# Editing a minibinder against a bacterial pyrophosphokinase

The target is 2-amino-4-hydroxy-6-hydroxymethyldihydropteridine pyrophosphokinase, a folate synthesis enzyme, here from Bacteroidota. The site spans helices and neighboring strands and loops, mixing hydrophobic and charged side chains.

Target sequence: MEQAVLSLGSNLGDRMAQLRKAISLLPKQPESSFLISSVYQTSPWGFSSNDLFLNCVLAFETTLTAERLLEKCQGIEIILGRQRQDKGYVSRTMDIDILFYGDIIIENEKLIVPHPLIEKRKFVLIPLEEILPQFIHPKLQKSIHQLLEICQDKETVDFYSRAADLF

Starting binder, 73 residues: DEEAEELRELIKEIFDKMPDFDPDAPLDENFEAFFKFYFELDDEDEIYFEDFDEFFEEFDKAREEWLEEKKKQ

The predicted pose of the binder on its target:
Amino acid sequence: MEQAVLSLGSNLGDRMAQLRKAISLLPKQPESSFLISSVYQTSPWGFSSNDLFLNCVLAFETTLTAERLLEKCQGIEIILGRQRQDKGYVSRTMDIDILFYGDIIIENEKLIVPHPLIEKRKFVLIPLEEILPQFIHPKLQKSIHQLLEICQDKETVDFYSRAADLF
Amino acid sequence: DEEAEELRELIKEIFDKMPDFDPDAPLDENFEAFFKFYFELDDEDEIYFEDFDEFFEEFDKAREEWLEEKKKQ
């Protein structure tokens, strides 16, 4: 078994419902291994307030390979990602990224794990530090807490709701 | 709508892989079977199509397209 760590993001429609639906389609997890952060709200750089993201981070043990986990995450994105806006542009309604897969480093055409630029983005680090503050980034050799302390991202990340409100 | 067409093509490819797919079964049964096949869910997991309204519309369209394509073969 490996500990998978995922980042989930949604910016269109009922964003909390989208997060809830995505979680319900994830591979079965042992109940004792499941961790979930609070939900945080962030604004994308250069976009209007209508593009505000809700983000959370999950961790769970899985017997799936990293490739099989990626396939499941991509399927969820496709199934939940179709949303129309009246103004004609469609942002994805569901983004699922694999942040870590145990302490394994994977770098191929399909998958890069640890996910690139984790250390540059507070919308990832803040929820991740909430649930795994002492986890060591296998490539950068720093804890999540240390990465957050040195992160220079100026993006605003605000607490939105507790994880319990997803369920 | 290019994204909708890509989604319907993906759904039809999955239909071709499903060993038990019965296009004449009720639509909600087909939808549940699809999710359980694709996401490898347990038989006891409950899937409610109202939670996936936007996807369900494209699913039904894909089923109709798949049936029509099979009749031409």

Every structure and outcome here is computed, and none comes from measured binding. The starting design, which the calculation cannot place reliably on the target, is the first running best.

## 1. Positions 55 and 58

What happens with tryptophan in place of Phe55 and histidine in place of Glu58, both in the binder's third helix? Predicted binding is weaker. Neither design docks reliably, so contacts cannot explain the difference.

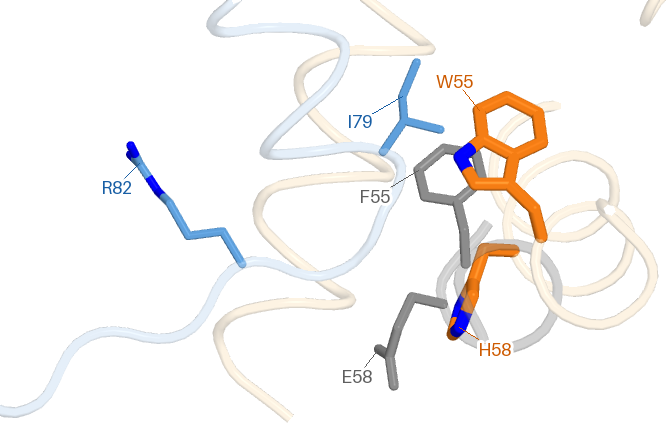
Tryptophan at 55 and histidine at 58 near target Ile79 and Arg82, with old side chains gray, new ones orange and target residues blue. Only one of the repeated predictions is pictured each time, with dashes for its possible hydrogen bonds; the description keeps to bonds found in a majority of the models.

## 2. Positions 7, 35, 38 and 66

How does the binder fare with glutamine in place of Leu7, methionine in place of Phe35, and phenylalanine in place of both Tyr38 and Trp66? It underperforms in silico. The edits span all three helices, and without a dependable pose none can be singled out.

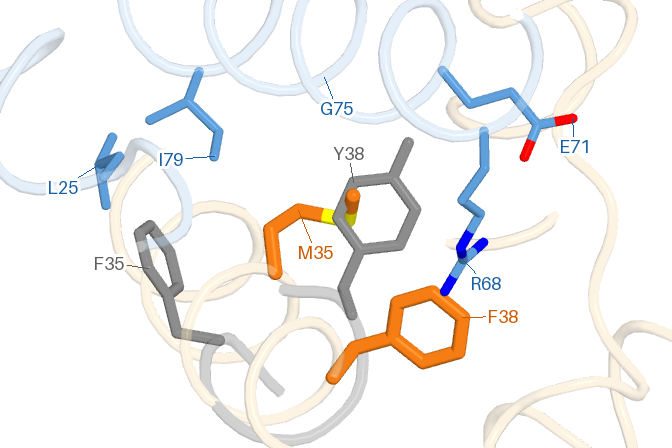
Methionine at 35 and phenylalanine at 38, with target Leu25, Glu71, Gly75 and Ile79.

## 3. Positions 35, 40, 52 and 58

What about tryptophan in place of Phe35, aspartate in place of Glu40, glutamine in place of Phe52 and proline in place of Glu58? The calculation disfavors this design, and its placement remains uncertain. Proline may disturb the third helix, but its effect is not isolated.

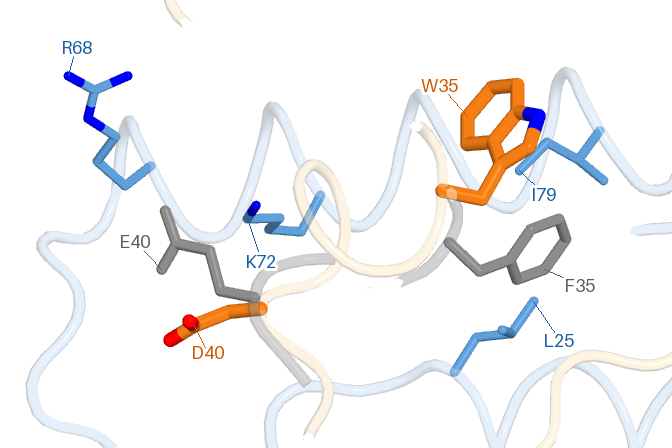
Tryptophan at 35 and aspartate at 40, with target Leu25, Arg68, Lys72 and Ile79.

## 4. Positions 7, 35, 40 and 58

What follows from serine in place of both Leu7 and Glu40, methionine in place of Phe35 and aspartate in place of Glu58? The design scores below the start. Serine and aspartate generally support helices less well than leucine and glutamate, though no trustworthy interface is available to interpret.

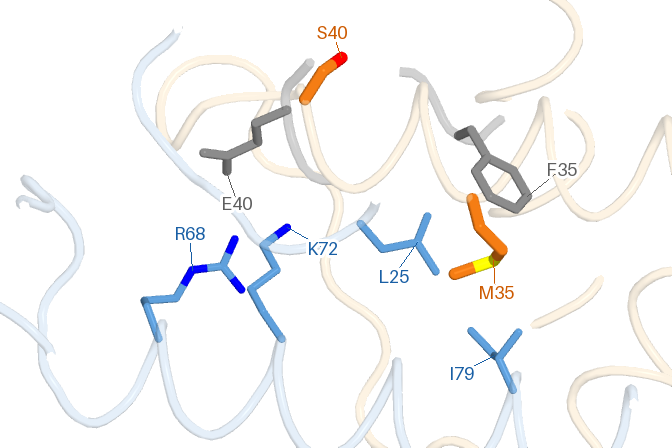
Methionine at 35 and serine at 40, with target Leu25, Arg68, Lys72 and Ile79.

## 5. Position 38

Does tryptophan in place of Tyr38 make a difference? Predicted binding is about the same. The larger ring in the second helix leaves the pose unresolved, and the start remains the running best.

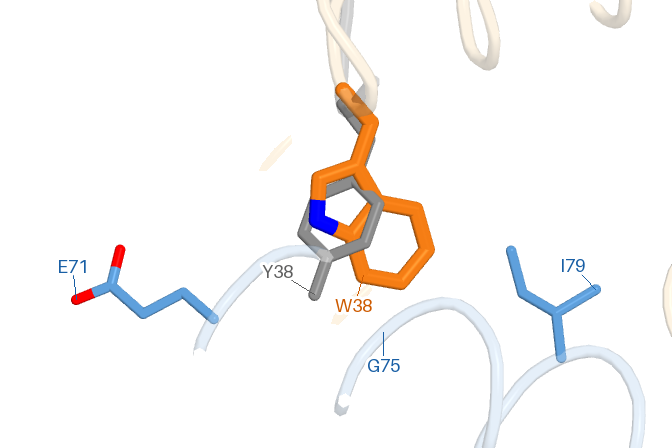
Tryptophan at 38, with target Glu71, Gly75 and Ile79.

## 6. Positions 7 and 54

What comes of glutamine in place of Leu7 and aspartate in place of Glu54? Predicted binding is stronger, and this design becomes the running best.

A credible pose now appears. From the first helix, Gln7 hydrogen-bonds to the backbone of target Ile78 and Ile79, which a leucine side chain cannot do, and rests against Ile78 and Arg82. From the third, Asp54 meets target Gln83, Arg84 and Tyr89 and hydrogen-bonds to the Arg84 backbone. These polar contacts may fix the binder's orientation, but neither edit earns sole credit: Gln7 was also in design 2.

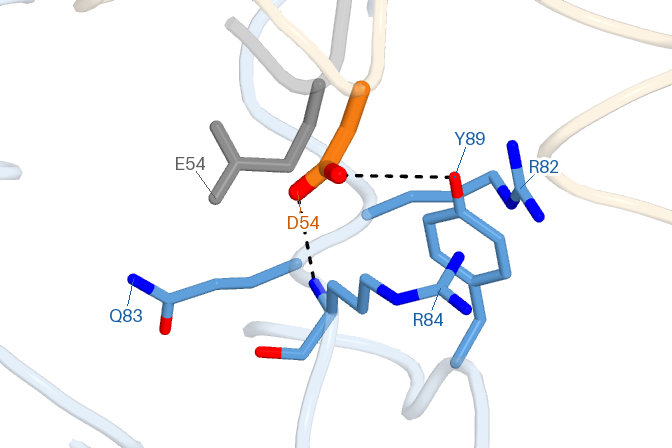
Aspartate at 54, with target Arg82, Gln83, Arg84 and Tyr89.

## 7. Positions 3 and 38

Where do methionine in place of Glu3 and phenylalanine in place of Tyr38 lead? The modelled interaction gets much weaker, and the pose becomes unreliable.

In the running best, Glu3 lies against target Arg82. Tyr38 covers target Gly75 and Ile79 and hydrogen-bonds to the Glu71 backbone. Phenylalanine lacks the hydroxyl for that bond, but the effects of the two edits cannot be separated.

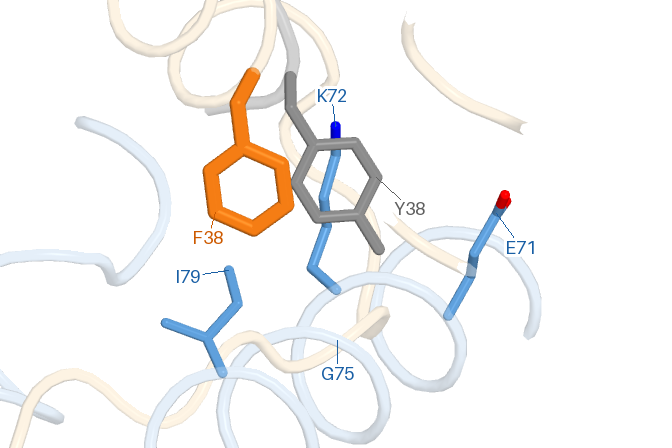
Phenylalanine at 38, overlaid on the earlier pose, with target Glu71, Lys72, Gly75 and Ile79.

## 8. Positions 39 and 45

How do asparagine in place of Phe39 and tryptophan in place of Asp45 affect the design? It scores far below the running best and no longer docks convincingly.

Phe39 sits on a hydrophobic patch of target Leu25, Ile76 and Ile79, which small, polar asparagine probably covers poorly. Tryptophan also cannot make the salt bridge that the loop residue Asp45 forms with target Lys28. Either loss could contribute.

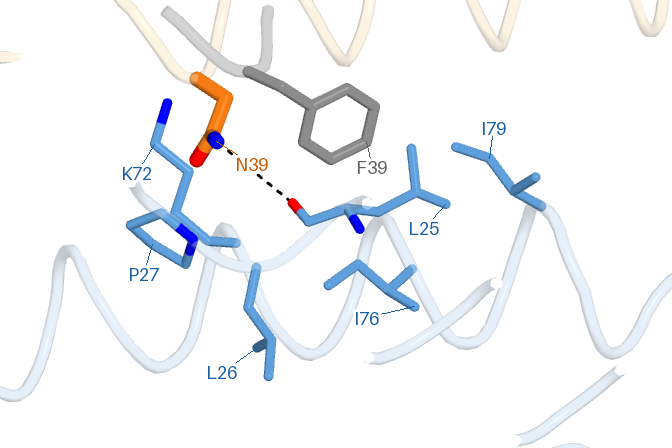
Asparagine at 39, with target Leu25, Ile76 and Ile79.

## 9. Position 10

What does phenylalanine in place of Leu10 do? The design outperforms the running best in silico, and the edit is carried forward.

Leucine in this first-helix position reaches only target Ile78, whereas the ring also covers Gly75 and Ile79. Glycine has no side chain, so it plausibly leaves room for a broad ring against the target helix. Elsewhere, binder Glu40 gains a salt bridge with target Lys72, while Glu6 loosens from Ile78 and Asp54 packs less against Arg84.

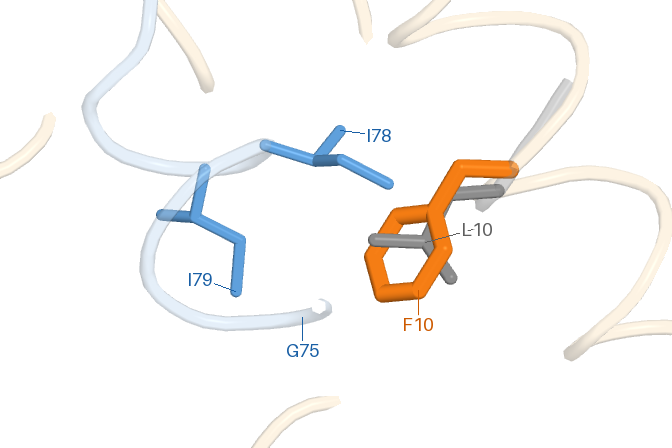
Phenylalanine at 10, with target Gly75, Ile78 and Ile79.

## 10. Position 7

How does arginine in place of Gln7 compare? Predicted binding is weaker, so glutamine stays.

Arginine keeps the backbone hydrogen bonds to target Ile78 and Ile79 and adds one to Arg82. However, binder Ala4 loses touch with Arg82, and the Glu40 bridge to Lys72 disappears. A long, positive side chain beside a target arginine may cost more than the added bond returns.

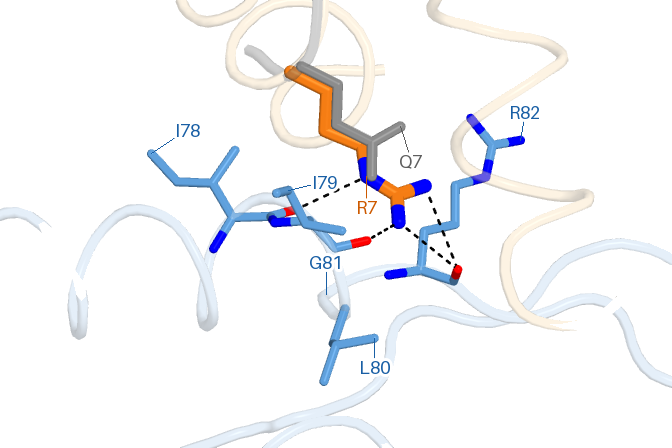
Arginine at 7, with target Ile78, Ile79 and Arg82.

## 11. Position 54

Does threonine in place of Asp54 matter? The modelled interaction is essentially unchanged, and the running best keeps aspartate.

Threonine gives up aspartate's salt bridge and backbone hydrogen bond with target Arg84. It instead bonds to the Arg82 backbone and nestles against Gln83, Arg84 and Tyr89, suggesting that charge is optional here. The Glu40 bridge disappears again, so that loss alone probably does not explain design 10.

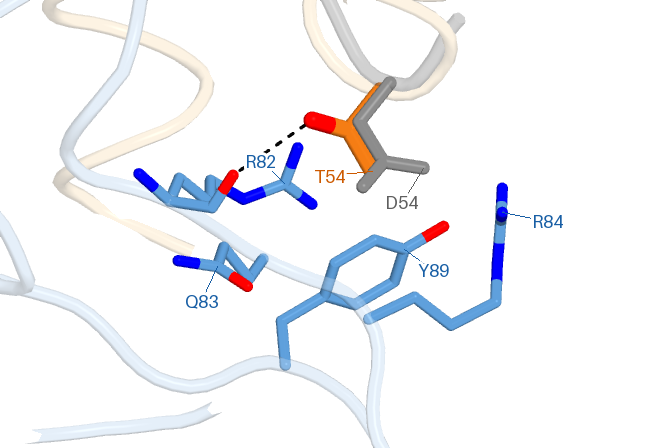
Threonine at 54, with target Arg82, Gln83, Arg84 and Tyr89.

## 12. Positions 3, 51, 52 and 54

What results from glutamine in place of each of Glu3, Asp51 and Asp54, plus leucine in place of Phe52? The calculation disfavors the combination, and it is dropped.

Gln3 gains a hydrogen bond to the backbone of target Gly81, but positions 51 and 54 lose their salt bridges to Arg20 and Arg84. Leu52 only grazes Ile79 and Leu80, where phenylalanine presses on both and on Leu25. Binder Gln7 also loses its bond to Ile79. Thinner hydrophobic cover and lost charge pairing may both count.

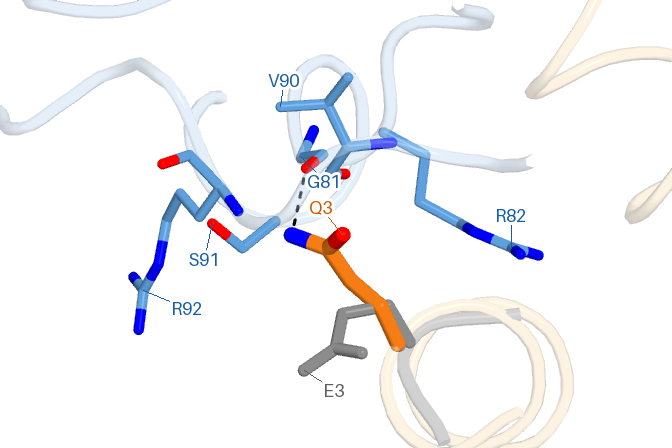
Glutamine at 3, with target Gly81, Arg82 and Ser91.

## 13. Positions 3 and 6

What is the effect of methionine in place of Glu3 and lysine in place of Glu6? The modelled interaction gets stronger, and both first-helix edits join the running best.

Met3 lies on target Gly81 and Arg82, where glutamate lay on Arg82 and Ser91. Lys6 settles against Ile78, which Glu6 only brushed, and binder Asp54 gains contact with Gln83. Both new side chains offer long nonpolar stretches, which may improve packing. Met3 was also in design 7, so it is evidently tolerated in some combinations.

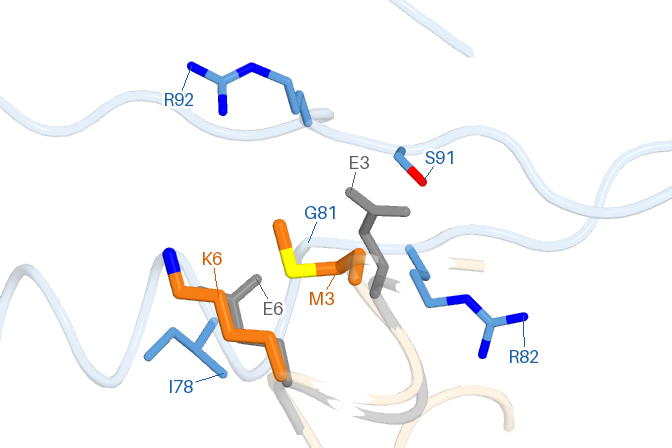
Methionine at 3 and lysine at 6, with target Ile78, Gly81 and Arg82.

## 14. Positions 11, 35, 38 and 44

What happens with valine in place of Ile11, methionine in place of Phe35, phenylalanine in place of Tyr38 and aspartate in place of Glu44? This design scores above the running best and replaces it.

Phe38 loses the hydrogen bond to target Glu71 but keeps its own backbone bond to Lys72 and its hold on Gly75. It now packs against Lys72, as does binder Glu40. Met35 keeps Ile79 but releases Leu25, binder Asp45 loses its bridge to Lys28, and positions 11 and 44 make no lasting contact.

Closer packing around Lys72 may help, though the contacts do not clearly explain the gain. Met3 and Phe38, disfavored together in design 7, now coexist, so their effect appears to depend on the surrounding sequence.

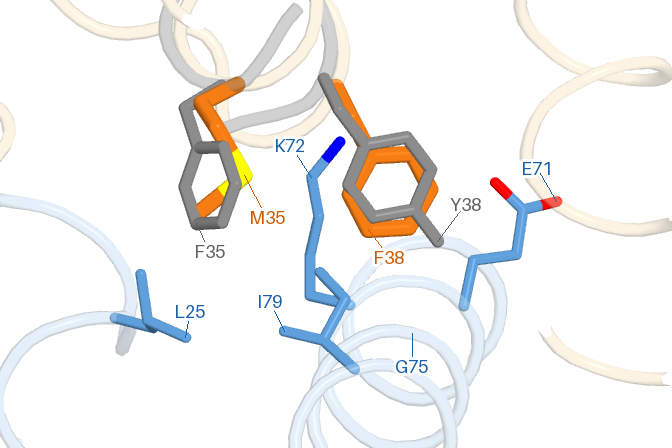
Methionine at 35 and phenylalanine at 38, with target Leu25, Glu71, Lys72, Gly75 and Ile79.

## 15. Positions 6, 7, 39 and 41

How does the binder take arginine in place of Lys6, histidine in place of Gln7, tyrosine in place of Phe39 and methionine in place of Leu41? Predicted binding is far weaker, with no dependable pose, and the edits are discarded.

Histidine may miss the target backbone that Gln7 reaches, and tyrosine may push a hydroxyl into the hydrophobic patch under Phe39. Lys6's contact with target Ile78 is also at stake, while Leu41 has no persistent contact to lose. No single cause is established.

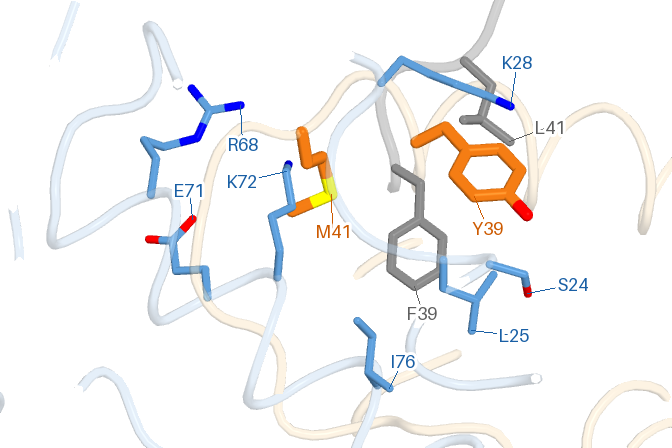
Tyrosine at 39 and methionine at 41, overlaid on the earlier pose, with target Leu25, Lys28, Lys72 and Ile76.

## 16. Positions 9 and 64

What about lysine in place of both Glu9 and Glu64? The design performs about equally in silico, and the running best stands. Neither helical position contacts the target consistently, before or after. Binder Asp45 regains its bridge to target Lys28 without evident benefit.

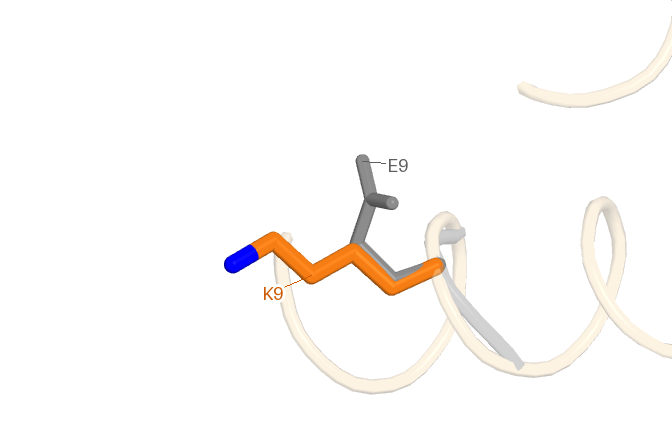
Lysine at 9, with no target residue near enough to draw.

## What the target wants

Design 14 is the best overall, with a confidently modelled interface and far stronger predicted binding than the start. It carries the edits from designs 6, 9, 13 and 14.

Final sequence: DEMAEKQREFVKEIFDKMPDFDPDAPLDENFEAFMKFFFELDDDDEIYFEDFDDFFEEFDKAREEWLEEKKKQ

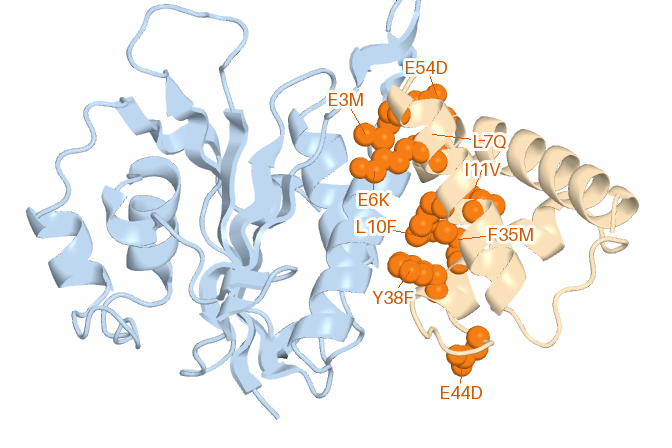
The final complex, with the target pale blue, the binder pale orange and side chains that differ from the start as orange spheres.

The predictions favor hydrophobic cover centered on target Ile79. Binder Phe10, Met35, Phe39, Phe52 and Phe55 all touch it, with Phe39 and Phe52 extending to Leu25, and Phe10 and Phe38 lying over Gly75. The ring at 10 has the clearest individual support.

Beside this patch, they favor glutamine at 7 for bonding to the target backbone, and long side chains at 3 and 6 against Arg82 and Ile78. Position 54 accepts a short polar residue, either aspartate or threonine. Acidic binder residues meet the positive rim: Glu40 pairs with target Arg68 and Lys72, Asp51 with Arg20, Glu57 with Arg84, and Asp1 and Glu58 with Arg82, though not every salt bridge appears necessary.

The calculations advise against arginine at 7 and, less certainly because other edits came along, against more polar residues at 39, smaller ones at 52, and removing several rim charges together.